The target was an EthD family reductase from Natrarchaeobius.

Target sequence: MYKAVFMLSRAADLTQEEFVEYWETKHAPIATEIPNLERYAICPATDPEKSPHDGMAELAFESEDDLYAALDSDEFGRVQRDAGEFSDPDSVEFMIVDERAQTETDD

Starting nanobody, numbered sequentially along the chain: EVQLVESGGGLVQAGGSLGLSCSASGLTSGFNDLGWYRQAPGKQREFVARISGRGRTNYADTVKGRFTISRDNAKNTVYLQMNSLKPEDTAVYYCSSDFFGYREYWGQGTLVTVSS

Structure prediction before any mutation:
């Protein structure tokens, strides 16, 4: 699968707990509206003090074309706008990856 | 869909000033670098100015001190204030957007003509 991966850190006025709560309850419902999205995972850092970022988001797509179409969507624009409510936009690092599983799963 | 639309081009006398703007629909955050490039007839497109989401700016040497780039992230708009214009500044000016090097978006361009 092809994934858009975001590394992000919480907004300056939020605790880690507030960051995760907003992300899970307010932001994630907006993000799940992105077209062609096969999977969406939020991955809060288990120990932010030891991490370069406070969390990671994974957006998975069947094809690279589906991923690029999602980046161009109005829905993704809304996700980017809402991200400013709980994250520091200057902290964001981004990459597109081709996930190549090295272990067998039934999924 | 991402669309970039330039405005503000026209004819201006040498030594004059002109302001350009570019509206970037479909982009709603400071994730993208916004910029201006220009292409004179028979020349390659050249970099003019760029501004990051945080407001960090970079200019081509040929325009430093005369041109100022700015952005309004709430309006998803980038501006180019051009002062002390010279005939050599005559070109089609293109707005650009760059998403982490993965997607570049371009406007159709606006013509700036500087007469002597």
């Amino acid at each position: 699968m092809y994934k858009a991966v975001f590394m992000l850190s919480r907004a300056a006025d939020l605790t880690q707990e507030e960051f995760v709560e907003y992300w899970e309850t307010k932001h994630a419902p907006i993000a799940t509206e992105i077209p062609n999205l096969e999977r969406y995972a939020i991955c809060p850092a288990t120990d932010p003090e030891k991490s370069p970022h406070d969390g990671m988001a994974e957006l998975a797509f069947e094809s690279e074309d589906d991923l690029y179409a999602a980046l161009d969507s109005d829905e993704f624009g809304r996700v980017q706008r809402d991200a400013g409510e709980f994250s520091d936009p200057d902290s964001v690092e981004f990459m597109i990856v081709d996930e190549r599983a090295q272990t067998e799963t039934d999924d | 869909e991402v669309q970039l639309v330039e405005s503000g081009g026209g004819l201006v006398q040498a030594g004059g000033s002109l302001g350009l703007s570019c509206s970037a629909s479909g982009l709603t955050s400071g994730f993208n670098d916004l910029g201006w490039y220009r292409q004179a007839p028979g020349k390659q497109r050249e970099f003019v100015a760029r501004i990051s989401g945080r407001g960090r700016t970079n200019y081509a040497d040929t325009v430093k001190g005369r041109f100022t780039i700015s952005r309004d992230n709430a309006k998803n708009t980038v501006y180019l204030q051009m002062n002390s214009l010279k005939p050599e500044d005559t070109a089609v000016y293109y707005c650009s957007s760059d998403f982490f090097g993965y997607r570049e978006y371009w406007g159709q361009g606006t013509l700036v003509t500087v007469s002597s």

Nothing here was measured: the structures and the effects on binding all came from a predictive model.

The first mutant, S29->R in the nanobody's CDR1, was predicted to bind worse than the starting design, which remained the template (the best design so far). S29 had only grazed the target's Q80, and with arginine the complex could not be modelled reliably. So little contact was at stake that its loss hardly explained the result.

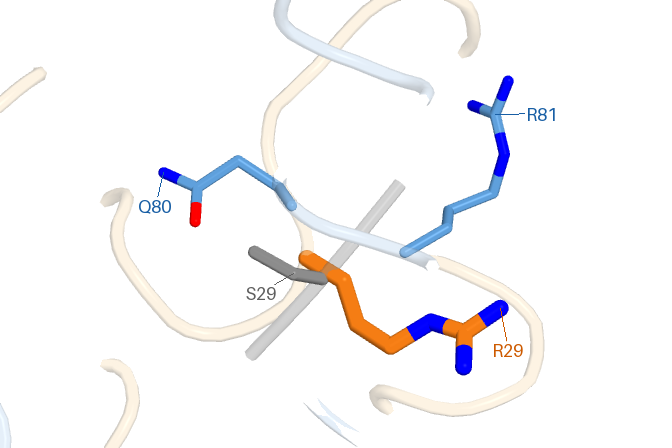
S29->R near target Q80 and R81, with the old side chain in gray, the new one in orange and target residues in blue. These views use one predicted model apiece and draw its polar contacts as dashes; the discussion ignores those that don't recur across predictions.

With F31->K, also in CDR1, computed binding went down. F31 had rested against Q80, A83, P89 and V92 of the target, whereas the lysine mutant had no dependable binding mode. A flexible, charged chain was probably a poor substitute for a ring on this largely nonpolar patch.

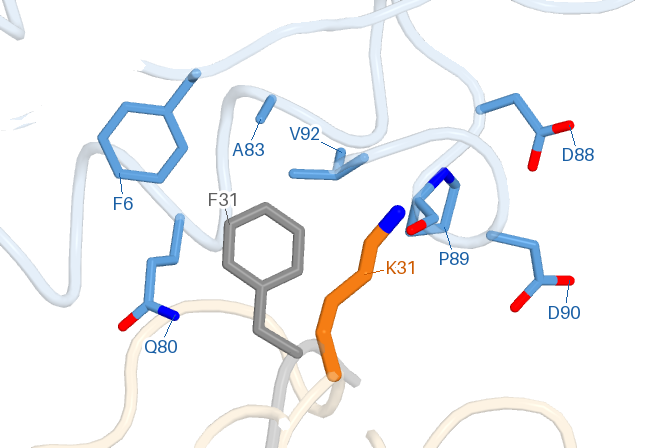
F31->K laid onto the template's pose, with target residues including F6, Q80, A83, P89 and V92.

Predicted binding was reduced by F100->L in CDR3. F100 had lain against F94 on a target strand, and with leucine the nanobody's placement became uncertain. Since leucine is also hydrophobic, the ring's size or flat face may have mattered.

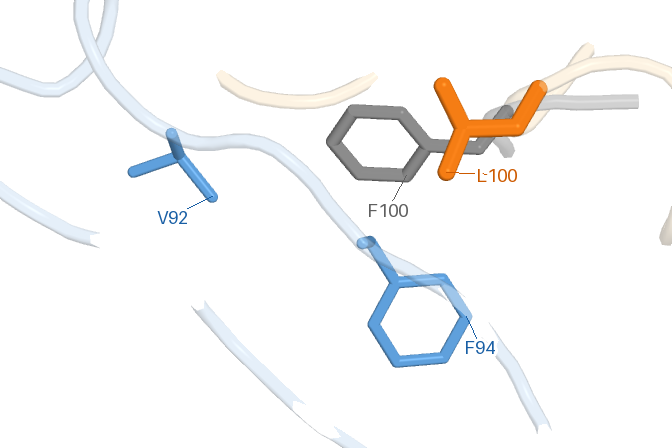
F100->L laid onto the template's pose, beside target V92 and F94.

The CDR3 mutant Y102->R was predicted to bind worse. Y102 had contacted the target's Y68, F94, M95 and I96 and hydrogen bonded to the I96 backbone. No convincing complex emerged with arginine, which can donate hydrogen bonds but presumably could not replace the ring among these hydrophobic neighbors.

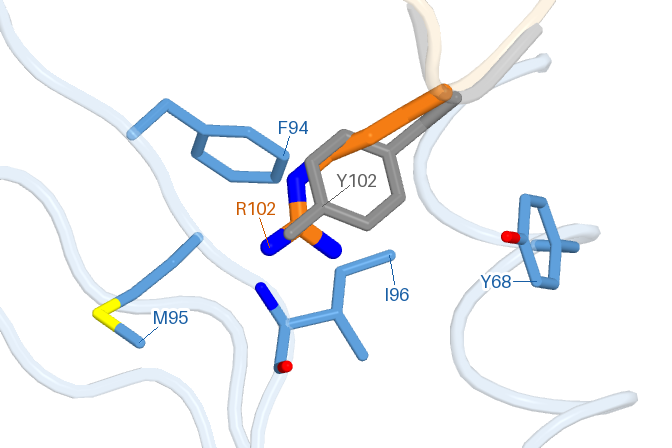
Y102->R laid onto the template's pose, with target Y68, F94, M95 and I96.

Swapping R54->G in CDR2 improved predicted binding, and this mutant became the template. R54 had formed a salt bridge with the target's D90. G54 hydrogen bonded to D90 through its backbone instead, while the nanobody's S52 added another hydrogen bond and R56 took over the salt bridge. Removing the long side chain apparently let more of the loop gather around the aspartate.

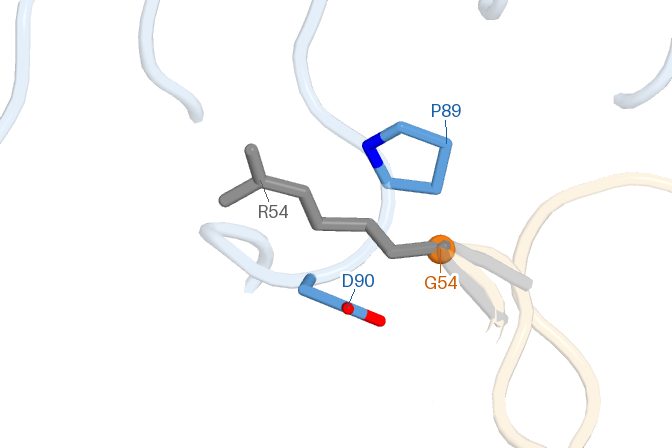
R54->G near target P89 and D90, with the old binder laid onto the new pose.

Computed binding fell sharply with F99->Q in CDR3. F99 had sat among the target's F6, L71, F76, Q80 and F94, a mostly hydrophobic pocket between helix and strands. The glutamine mutant could not be placed with confidence, consistent with a polar amide being unable to stand in for the ring.

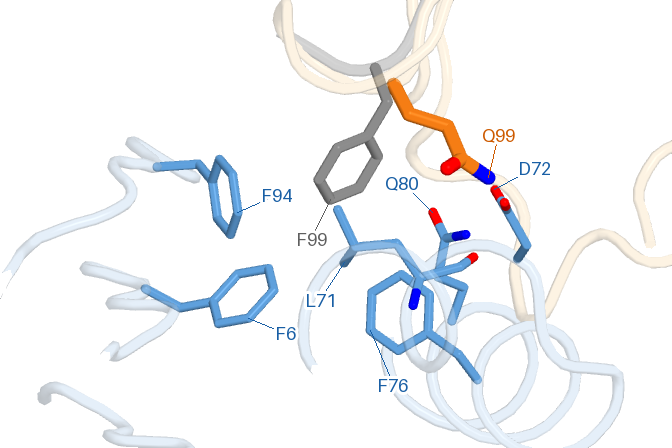
F99->Q laid onto the template's pose, with target residues including F6, L71, F76 and F94.

Y102->F lowered predicted binding. Phenylalanine still touched the target's Y68, F94 and I96, but lost both the M95 contact and the hydrogen bond to the I96 backbone. The two side chains differ only by a hydroxyl, so that group likely helped anchor the ring to the strand.

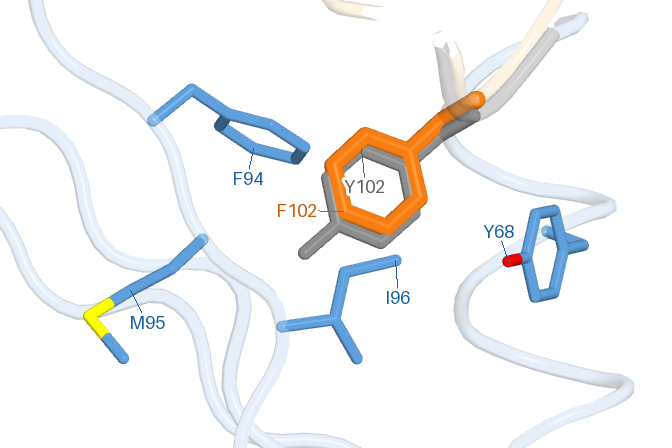
Y102->F beside target Y68, F94, M95 and I96.

The mutant F99->L was predicted to bind much worse. The ring's contacts in the target pocket around F6, L71, F76 and F94 gave way to an uncertain complex. Keeping a hydrophobic side chain was not enough, suggesting that the pocket needed the bulk or shape of an aromatic ring.

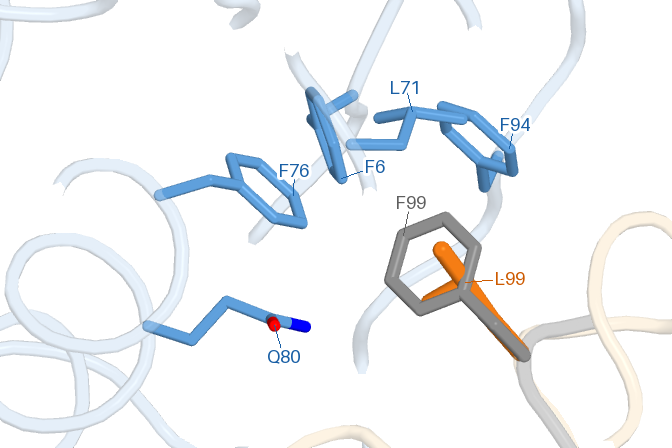
F99->L with target F6, L71, F76, Q80 and F94.

When R56->N in CDR2 was combined with R103->G in CDR3, computed binding went down. N56 offered the target's D90 a hydrogen bond in place of a salt bridge. R103 had touched the target's Y68 and paired with D72, whereas G103 made no lasting contact. The nanobody's S29 gained a hydrogen bond and packing with target Q80, but this apparently did not make up for the lost charge pairs. The cost could not be assigned to either swap alone.

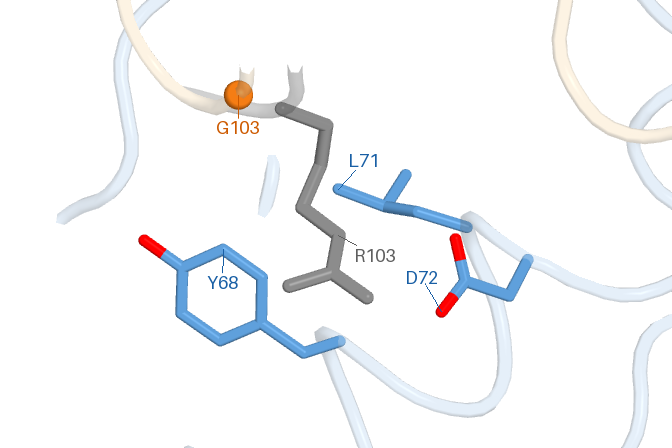
R103->G near target Y68, L71 and D72.

Predicted binding was reduced with Y102->W. Tryptophan kept the contacts with the target's F94, M95 and I96, but not the one with Y68 or the backbone hydrogen bond. As with phenylalanine, an aromatic ring seemed insufficient without tyrosine's suitably placed hydroxyl.

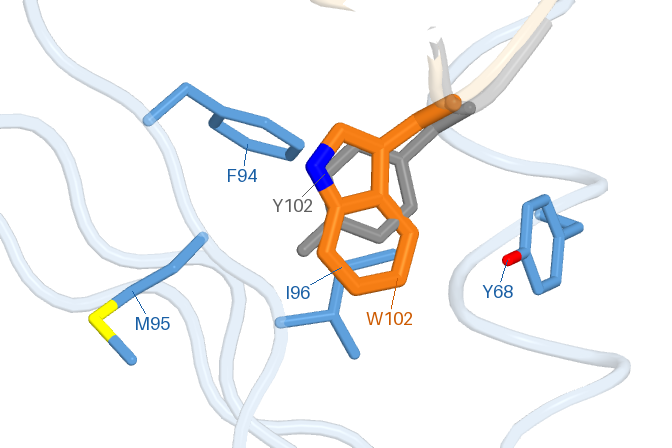
Y102->W beside target Y68, F94, M95 and I96.

The double mutant G54->T and F100->Y was predicted to bind worse. T54 touched and hydrogen bonded to the target's D90, replacing the glycine's backbone bond, but the bond from the nanobody's S52 to D90 disappeared. Y100 met target V92 and F94 just as F100 had, and the nanobody's F31 lost contact with target F6. Threonine may have disturbed the arrangement around D90, although the two swaps were not tested separately.

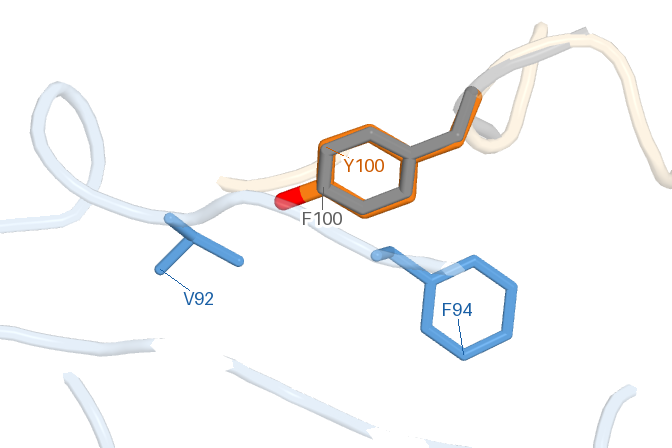
F100->Y beside target V92 and F94.

Computed binding went up with L27->A and G30->L in CDR1, and both swaps were carried into the template. L27 had touched the target's L71, D72 and F76; alanine kept only D72 among these, along with its backbone hydrogen bond to Q80. G30 had scarcely reached target Q80 and P89, whereas L30 lay against Q80 and R81. The new packing along the helix may have outweighed what was given up, but neither swap could be credited alone.

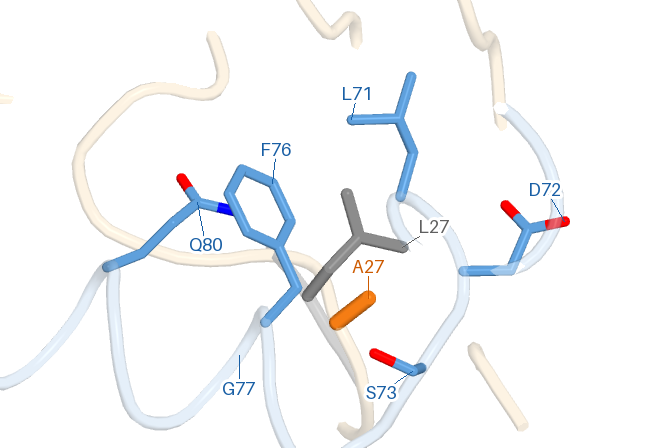
L27->A with target residues including L71, D72, F76 and Q80.

On this template, F31->R reduced predicted binding. F31 had contacted the target's F6, Q80, A83, P89 and V92, with a backbone hydrogen bond to Q80. Arginine hydrogen bonded to Q80 and S87 but packed only against V92. The backbones of the nanobody's G26 and T28 gained bonds to target R81, while its L30 lost contact with R81 and its F99 with L71. The added polar bonds seemed poor compensation for the lost packing.

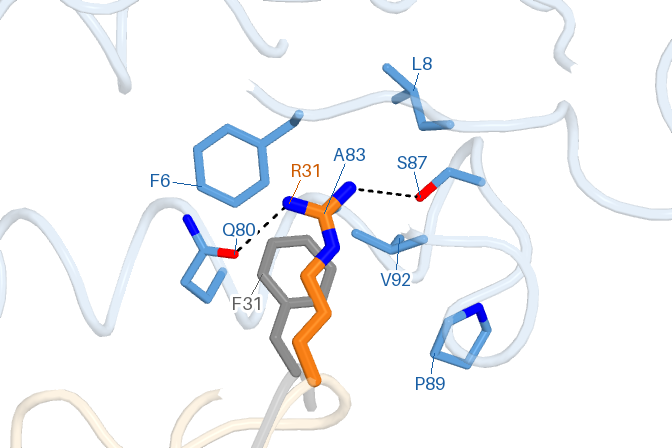
F31->R with target residues including F6, Q80, S87 and V92.

The mutant F31->N was predicted to bind worse. Of the ring's target contacts, asparagine retained only V92. The nanobody's G26 again gained a backbone bond to target R81, and L30 again lost its contact there. Together with lysine and arginine, this suggested that polar side chains could not cover the patch as phenylalanine did.

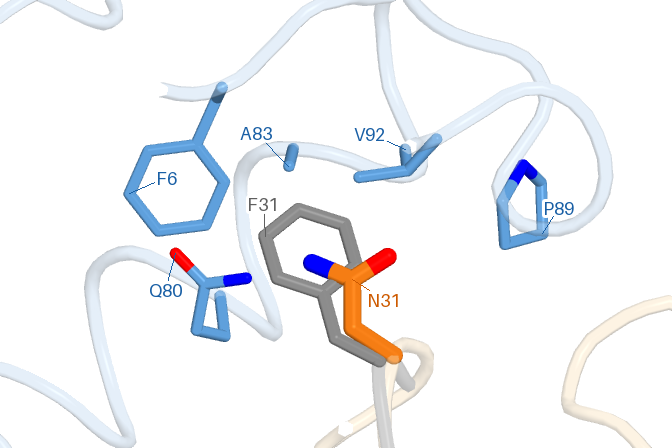
F31->N with target F6, Q80, A83, P89 and V92.

F99->V caused a large drop in computed binding. Where the ring had met the target's F6, L71, F76 and F94, valine made no persistent contact. The nanobody's F31 also lost its backbone bond to target Q80, though L30 gained contact with P89. Valine was probably too short to reach into a pocket where leucine and glutamine had also fared badly.

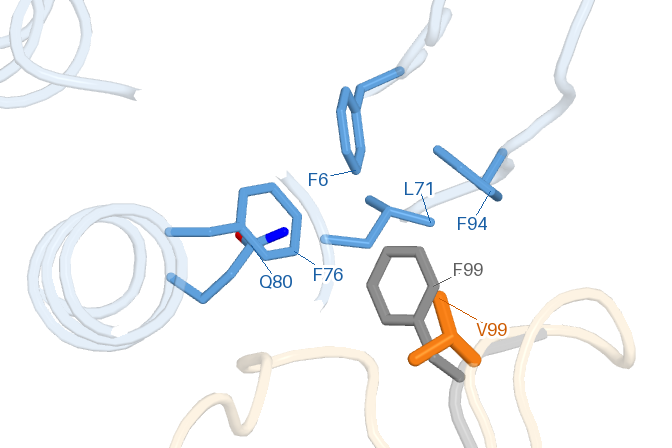
F99->V with target F6, L71, F76, Q80 and F94.

With Y102->E, predicted binding was greatly reduced. Tyrosine's packing and its bond to the target's I96 backbone were replaced by no reliable binding mode. Glutamate lacks both a ring and a side-chain hydrogen bond donor, and its charge may have been especially unwelcome on this acidic protein.

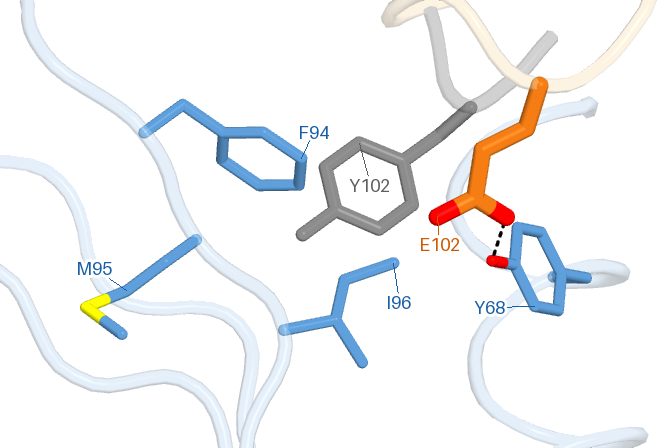
Y102->E beside target Y68, F94, M95 and I96.

The swap S29->R, made now on the template carrying A27, L30 and G54, was predicted to bind much better and was kept. Serine had touched only the target's Q80. Arginine lay against G77 and Q80 and hydrogen bonded to the backbones of L71, D72 and S73, where carbonyls at the end of a helix would suit a positive group. The nanobody's E1 gained a backbone bond with target D72, A27 met R78 and F99 met Q80, while R103 lost contact with Y68.

The same swap had lowered predicted binding in the starting design. One plausible explanation was that L27 had occupied the space near target L71 and D72, which alanine then freed, although positions 30 and 54 had also changed.

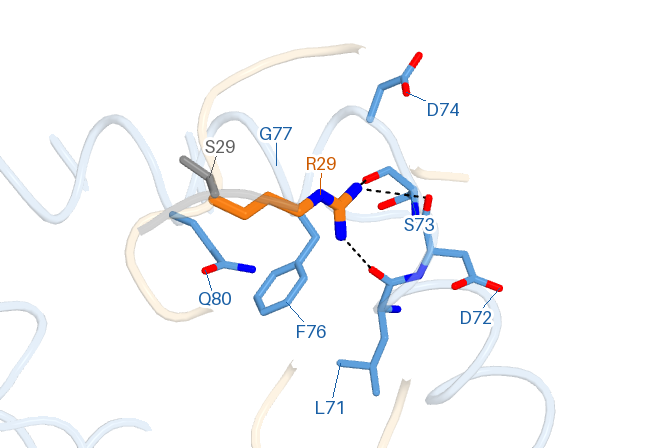
S29->R with target residues including L71, D72, S73, G77 and Q80.

Combining F31->L with F100->V sent computed binding far down. F31 had covered the target patch from F6 to P89 and V92, and F100 had touched V92 and F94. With both rings replaced by smaller aliphatic groups, no trustworthy complex was obtained. This agreed with earlier losses at both positions, but did not show how much each swap contributed.

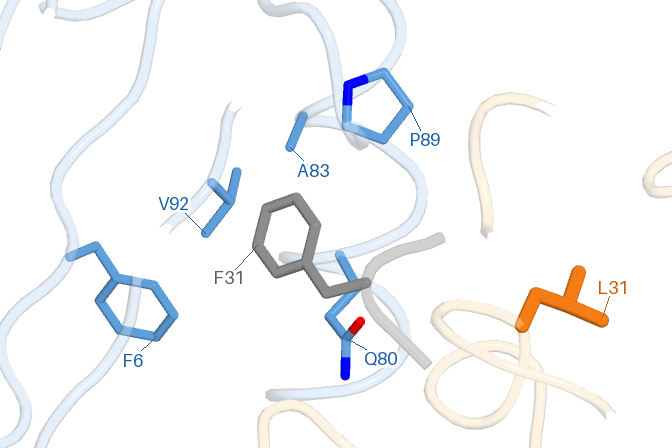
F31->L laid onto the template's pose, with target F6, Q80, A83, P89 and V92.

The best design overall carried L27->A, S29->R, G30->L and R54->G. It was predicted to bind much better than the starting nanobody, with a confidently modelled interface.

Final sequence: EVQLVESGGGLVQAGGSLGLSCSASGATRLFNDLGWYRQAPGKQREFVARISGGGRTNYADTVKGRFTISRDNAKNTVYLQMNSLKPEDTAVYYCSSDFFGYREYWGQGTLVTVSS

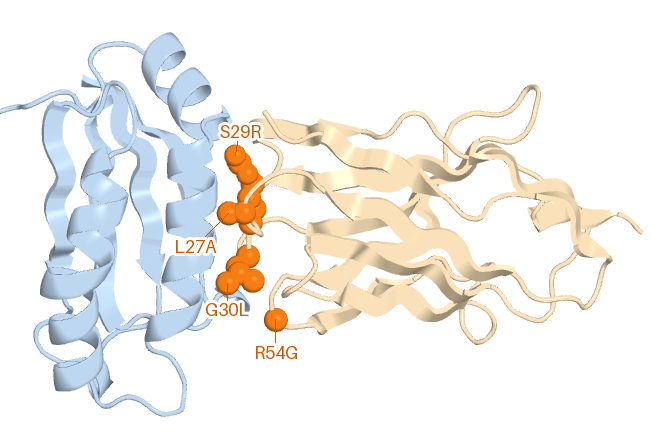
The final complex, with the target in pale blue, the nanobody in pale orange and side chains that differ from the start as orange spheres.

The predictions favored aromatic side chains on this target's hydrophobic surface: the binder's F99 in the pocket lined by F6, L71, F76 and F94, its F31 over A83, P89 and V92, and its F100 against V92 and F94. Position 102 did best with tyrosine, whose ring and hydroxyl together engaged the strand at I96. Around this core, the predictions favored R29 bonding to the target backbone from L71 to S73, though only in the design that already carried A27, L30 and G54. Glycine at 54 was preferred, with S52 and R56 joining it around target D90, while R103 and Y105 engaged target D72. The changes to avoid, by these predictions, were polar or smaller aliphatic replacements for the core rings, above all at 99, loss of the hydroxyl or addition of a charge at 102, and removal of R56 and R103 together.